The target, an XRE family transcriptional regulator: MAITYKPLLKLLVERGMKKMDLRTELSLGPSTIAKFDKGEYVSLEVIEKLCAFFDVQPNDIIEYVKEQEG

The starting design, an antibody Fv: VH: QVQLVQSGAEVKKPGSSVKVSCKASGGSFSDYKISWVRQAPGQGLEWMGGILLKYDIINYAQKFQGRVTITADESTSTAYMELSSLRSEDTAVYYCARHSKRTWGGSGMAIWGQGTMVTVSS VL: DIQMTQSPSTLSASVGDRVTITCRASQSIKNYLAWYQQKPGKAPKLLIYKASNLQSGVPSRFSGSGSGTEFTLTISSLQPDDFATYYCQQSFITRLTFGGGTKVEIK

Here is the predicted structure of the unmutated complex.
């Protein structure tokens, strides 16, 4: 998957939060939290919710990692 | 021109609960965070918690966790704050306030209700 | 939680004075800070958001500055209407907190 959630993980550290706090503070399901760990896709609705919560833009949550052409 | 109108003053006994309402008129309700802030006589402002209904986000100050419940009814554009197990130190004016942006922390609390005096006396 | 410390707690000033109020956060809050004015018996009024942005309808003699852990509210020329209590408030984390307040009194 070319989308990474590393920006979200950095943001959590900056805000003094753990991933489990996303469940309790944003009412995100455990399957959604697991997708951040597994590098799986989440809906744009989840991204919007994170942006609203943290007062940031999508590029502060996700990053597109371009594949190298070999 | 959004207005927040709160329910009237209440006198309560220790150990009881109070539920204060906050009705928004003249504007969008669910897209904006509603916060509850109290102020004891002669004291500063104290944030209790807030709700952003669109995103199902509800958060409480640590001090009130377990005693406060914040809810909202989109169909009536009304938010509620219920504080249980009341003590004399809960005597205060309780305000609801709407943030001016759709984000949790963006723009501060621009629109305030008139305040609801809750007196807890033994 | 993030503690917000305001100084001074009380300030005596005359009309025309330049007034500066300081707010310190226990950790960096970037620019997620608001300032409020409150008069007795009234709800607070938002003055400044995001550290330095003037709320609509607020006189230009009010300004805010700072980032990180230290912030200031400045009134460039104090007017009779400005005698009030001022509060800072952080919104960097979900549990919002206010400073203890600064009462600006007539000298």
């Amino acid at each position: 998957m070319a989308i990474t959630y590393k920006p979200l993980l950095k943001l959590l550290v900056e805000r003094g939060m753990k991933k489990m706090d996303l469940r309790t503070e944003l009412s995100l399901g455990p399957s959604t939290i697991a997708k951040f760990d597994k590098g799986e896709y989440v809906s744009l609705e989840v991204i919007e919710k994170l942006c609203a919560f943290f007062d940031v833009q999508p590029n502060d949550i996700i990053e597109y990692v371009k594949e190298q052409e070999g | 021109q959004v207005q927040l109108v709160q329910s009237g003053a209440e006198v309560k006994k220790p150990g009881s609960s109070v539920k204060v309402s906050c009705k928004a008129s003249g504007g969008s309700f669910s897209d904006y965070k509603i916060s509850w802030v109290r102020q004891a006589p002669g004291q500063g402002l104290e944030w209790m918690g807030g709700i952003l209904l669109k995103y199902d986000i509800i958060n409480y100050a640590q001090k009130f966790q377990g005693r406060v419940t914040i809810t909202a009814d989109e169909s009536t554009s009304t938010a509620y704050m219920e504080l249980s197990s009341l003590r004399s130190e809960d005597t205060a004016v309780y305000y609801c306030a709407r943030h001016s942006k759709r984000t949790w922390g963006g723009s501060g609390m621009a629109i305030w209700g008139q305040g609801t005096m809750v007196t807890v006396s033994s | 939680d993030i503690q917000m410390t305001q100084s001074p707690s009380t300030l005596s000033a005359s009309v025309g004075d330049r007034v500066t109020i300081t707010c310190r956060a226990s950790q960096s809050i970037k620019n997620y800070l608001a300032w409020y004015q409150q008069k007795p018996g009234k709800a607070p009024k938002l003055l400044i958001y995001k550290a330095s942005n003037l709320q609509s309808g607020v006189p230009s003699r009010f300004s805010g500055s700072g980032s990180g852990t230290e912030f200031t509210l400045t009134i460039s020329s104090l007017q009779p209407d400005d005698f009030a209590t001022y509060y800072c408030q952080q919104s960097f984390i979900t549990r919002l907190t206010f400073g203890g307040g600064t009462k600006v009194e007539i000298k």

Binder residues are marked HC (heavy chain) or LC (light chain) and numbered sequentially along each chain, not by an antibody scheme. Unmarked residues belong to the target.

The site is mostly helical, combining nonpolar M17, L26, A52, F53 and F54 with charged residues such as E14, R15, E25, E48, K49 and D55. CDR-H2 reaches E25, S27 and the helix bearing E48 and F53, while CDR-H3 covers A52, F53 and D55. The light chain meets E14, R15, F53 and D55. All structures and binding changes here are computed predictions, untested by experiment.

## Round 1: HC G106D, LC F92N

HC G106D and LC F92N send predicted binding far down from the starting design. LC F92 rests against E14 and R15, and HC G106 just grazes D55. The variant has no reliable pose, but losing the ring and placing an acid near D55 could both be costly. Neither swap is kept.

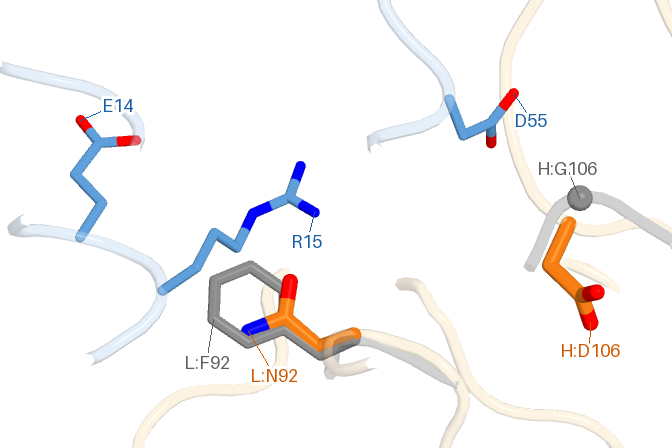
LC F92N and HC G106D overlaid on the earlier pose, with old side chains gray, new ones orange and target E14, R15 and D55 blue. Here and below, any dashes link polar atoms that lie close in one sampled model; only those that persist from model to model count as bonds in the text.

## Round 2: HC G106S, LC T94V

The predicted effect of HC G106S and LC T94V, judged against the start, is neutral. HC S106 gains a hydrogen bond to D55, and LC V94 lies against F53 as threonine does. However, HC T103 loses its hold on D55 and HC W104 its backbone bond to A52, so gains and losses may cancel. The starting design stays.

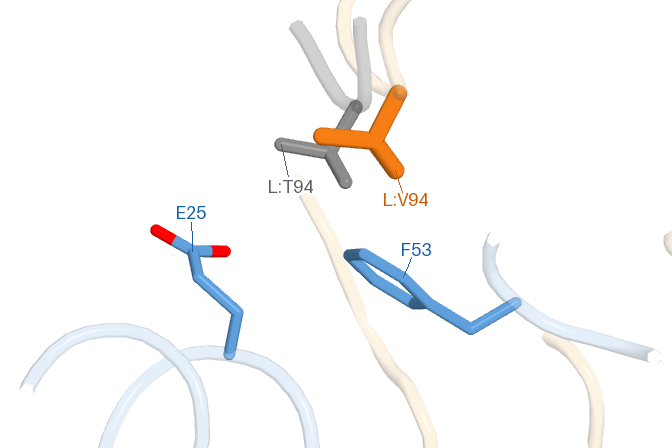
LC T94V with target E25 and F53.

## Round 3: LC K30R, LC Y32H

With LC K30R and LC Y32H introduced, predicted affinity falls below the start. LC K30 forms a salt bridge with E14, while LC Y32 leans on D55 and hydrogen-bonds to its backbone. Arginine keeps the charge and histidine keeps a ring, but the pose is too uncertain to show what is lost. Both are dropped.

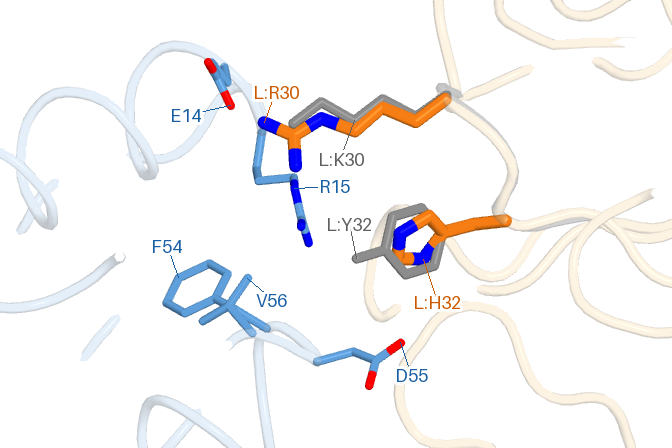
LC K30R and LC Y32H overlaid on the earlier pose, near target E14, R15 and D55.

## Round 4: HC I58L, LC T94F

For predicted binding, HC I58L with LC T94F is beneficial relative to the start. Where LC T94 contacts only F53, phenylalanine spans M17, E25 and F53. HC 58 only brushes E25 before and after, though neighboring HC N59 gains a bond to the E25 backbone. Broader packing by the ring is a plausible cause, but neither swap is tested alone. Both carry forward.

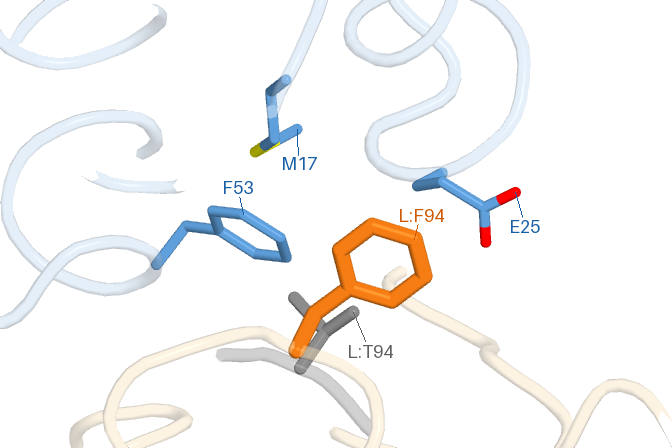
LC T94F with target M17, E25 and F53.

## Round 5: LC F92Y, LC F94P

For LC F92Y with LC F94P, the computed call is far worse than the round 4 design. LC Y92 preserves the contacts with E14 and R15. LC P94 still touches M17 and F53 but gives up E25, and HC N59 loses its bond to that residue's backbone. Proline, which also constrains the loop, seems the likelier cause. Neither swap stays.

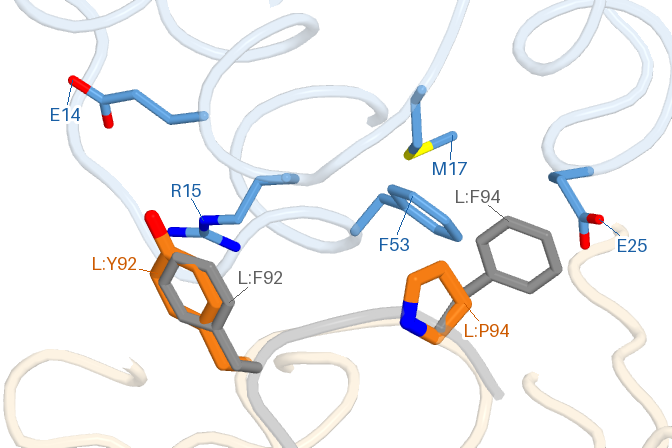
LC F92Y and LC F94P with target E14, R15, M17, E25 and F53.

## Round 6: HC R102V, LC Y32L

HC R102V and LC Y32L bring predicted binding down against the best design so far. HC V102 settles onto A52, which arginine hardly reaches. But LC Y32, which in the current design hydrogen-bonds to R15 and packs against D55, becomes a leucine that only skims both. That loss probably outweighs the gain, and the pair is discarded.

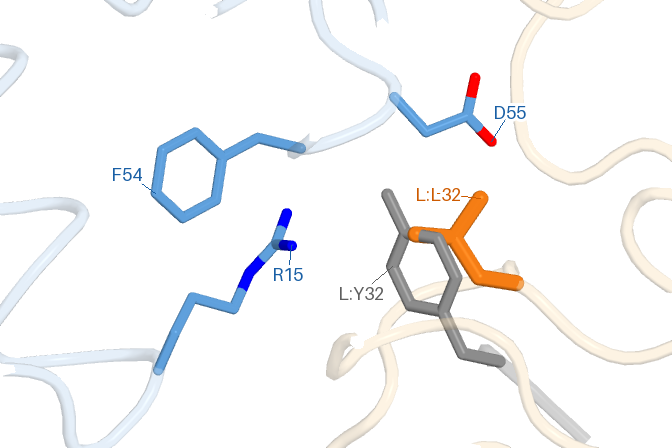
LC Y32L with target R15, F54 and D55.

## Round 7: HC R102P, LC F92L

The effect of HC R102P and LC F92L, judged against the round 4 design, is a large predicted reduction in binding. No dependable pose emerges. HC R102 has little contact to lose, but proline may distort CDR-H3, and leucine may cover E14 and R15 less well than a flat ring. Neither is retained.

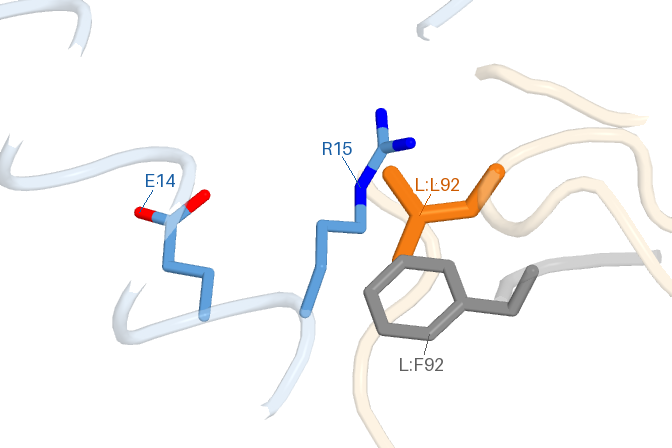
LC F92L with target E14 and R15.

## Round 8: LC K30Y, LC Y32N, LC F94L

With LC K30Y, LC Y32N and LC F94L introduced, modelled affinity falls far below the best design so far. The swaps remove the charge that pairs with E14, the ring beside R15 and D55, and the ring across M17, E25 and F53. The variant cannot be placed with confidence, so their shares of the loss are unknown. All three are dropped.

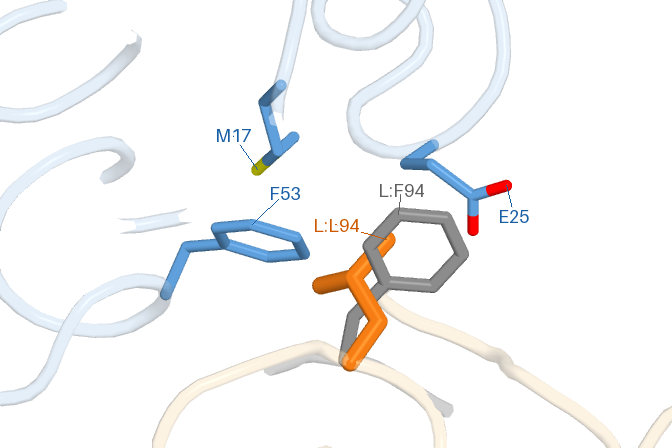
LC F94L with target M17, E25 and F53.

## Round 9: HC Y55D, HC T103K

For predicted binding, HC Y55D with HC T103K is strongly detrimental, and the round 4 design stands. HC Y55 lies along E48, K49 and A52 and hydrogen-bonds to E48, while HC T103 sits against A52 and D55. The new pose is uncertain, but aspartate likely forfeits packing and repels E48, and lysine may be too long for its space.

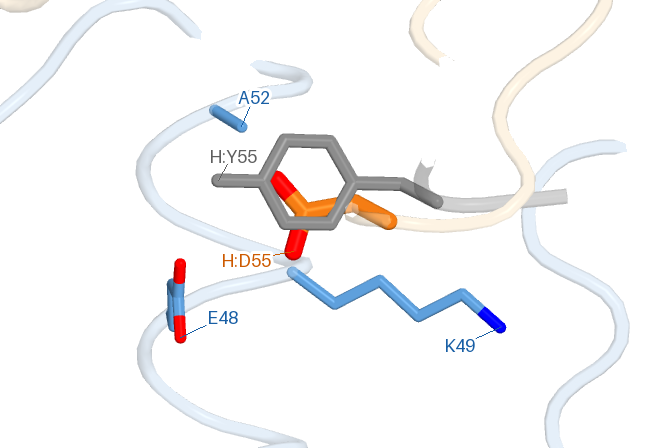
HC Y55D with target E48, K49 and A52.

## Round 10: HC K33A, HC N59S

For HC K33A with HC N59S, the computed call is better than the round 4 design. HC 33 makes no lasting target contact in either form. HC S59 keeps a hydrogen bond to E25, though not asparagine's additional bond to its backbone. New backbone-to-backbone bonds join HC L58 to E25 and HC G105 to F53, and LC F94 reaches D21. The smaller side chains may let the loops sit closer. Both carry forward.

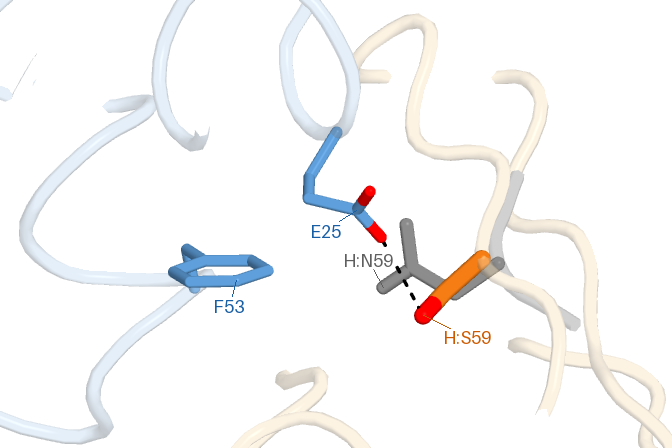
HC N59S with target E25 and F53.

## Round 11: HC W104F, HC G105N

HC W104F and HC G105N take predicted binding sharply down from the round 10 design. HC W104 packs against F53 and shares a backbone bond with A52, whereas phenylalanine finds no stable contact. HC N105 still bonds to the F53 backbone, and HC T103 trades packing on A52 for bonds to the A52 and F53 backbones. These polar contacts apparently fail to compensate, and neither swap is kept.

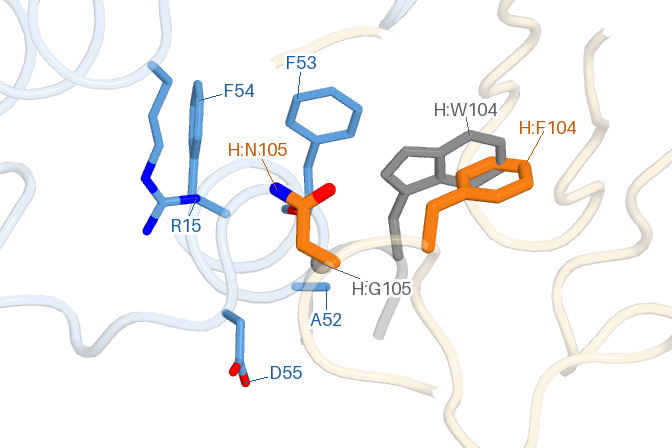
HC W104F and HC G105N with target R15, A52, F53, F54 and D55.

## Round 12: HC R102S, HC W104F

The predicted effect of HC R102S and HC W104F, judged against the best design so far, is a reduction in binding. HC 102 stays at the fringe of A52, and HC F104 again disengages. Backbone bonds from HC G105 to F53 and LC F92 to R15 vanish, although HC T103 bonds to the A52 backbone and LC F94 reaches G16. The repeated loss suggests that tryptophan's larger ring anchors the loop. Both swaps are dropped.

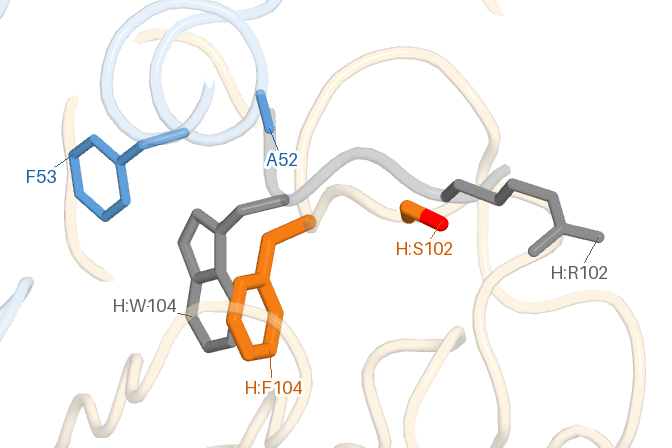
HC R102S and HC W104F with target A52 and F53.

## Round 13: HC S59R, HC G106H

With HC S59R and HC G106H introduced, predicted affinity falls steeply, leaving the round 10 design in place. HC R59 replaces a hydrogen bond to E25 with a salt bridge and packing. HC H106 and HC T103 gain contacts with D55, and HC K54 pairs with E48. Yet backbone bonds disappear from HC D56 to S27, HC L58 to E25 and HC W104 to A52. The bulkier side chains may gain their contacts by displacing the loops.

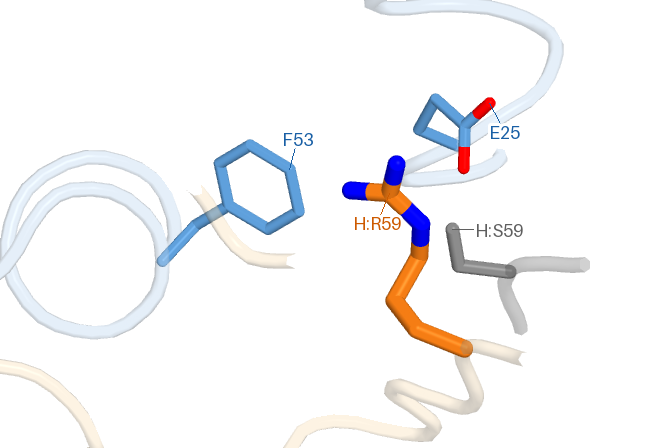
HC S59R with target E25 and F53.

## Round 14: HC L58K, HC G106P

For predicted binding, HC L58K with HC G106P is highly detrimental against the best design so far. HC K58 loses the backbone bond to E25, and HC P106, like glycine, scarcely meets D55. HC Y55 releases K49 and HC D56 releases S27, while HC I57 picks up L26 and K49 and LC F94 gains a backbone bond to R15. CDR-H2 appears to shift, and proline may strain CDR-H3. Neither swap stays.

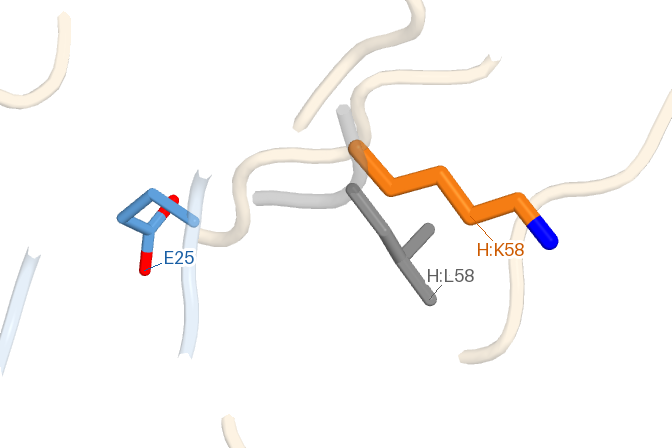
HC L58K with target E25.

## Round 15: HC L52F, HC L53P, HC G105A

For HC L52F, HC L53P and HC G105A, the computed call is better than the round 10 design. HC A105 keeps glycine's backbone bond to F53 and adds packing against F54. Neither leucine has a steady target contact, and of their replacements only HC F52 grazes A52, so any benefit from them is probably through loop shape. HC K54 regains its salt bridge to E48, HC I57 meets L26 and HC T103 meets D55, while LC F92 loses its backbone bond to R15. All three carry forward, with their individual effects unresolved.

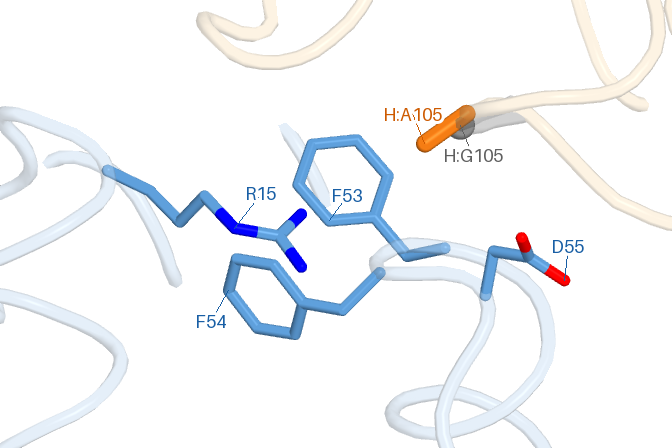
HC G105A with target R15, F53, F54 and D55.

## The final design

The round 15 design is the best overall: VH: QVQLVQSGAEVKKPGSSVKVSCKASGGSFSDYAISWVRQAPGQGLEWMGGIFPKYDILSYAQKFQGRVTITADESTSTAYMELSSLRSEDTAVYYCARHSKRTWAGSGMAIWGQGTMVTVSS VL: DIQMTQSPSTLSASVGDRVTITCRASQSIKNYLAWYQQKPGKAPKLLIYKASNLQSGVPSRFSGSGSGTEFTLTISSLQPDDFATYYCQQSFIFRLTFGGGTKVEIK

It carries HC K33A, HC L52F, HC L53P, HC I58L, HC N59S, HC G105A and LC T94F. It is predicted to bind far better than the start, with a confidently modelled interface.

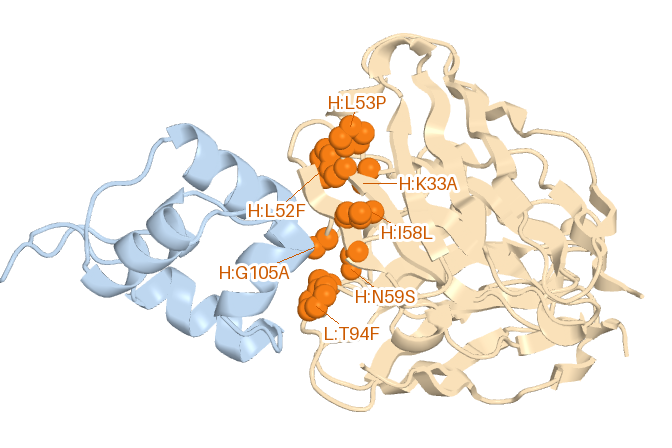
The final complex, with the target pale blue, the binder pale orange and side chains that differ from the start as orange spheres.

## What this target wants

The predictions favor aromatic side chains spread over the helices: HC W104 on F53, LC F94 across M17, D21, E25 and F53, and HC Y55 along E48, K49 and A52. Further rings, LC F92 and LC Y32, cover E14, R15 and D55, and aliphatic HC I57 meets L26 and F53. Lysines at HC 54, LC 30 and LC 50 pair with E48, E14 and D55, respectively.

They also favor small residues near the backbone bonds to E25, A52 and F53: serine at HC 59, threonine at HC 103, alanine at HC 105 and glycine at HC 106, where serine seems tolerated. They disfavor shrinking the contact rings, placing acids beside E48 or D55, adding bulk at HC 59 or HC 106, and proline at LC 94, HC 102 or HC 106, although proline is accommodated at HC 53. Because every round combines swaps, each preference for a single position remains an inference.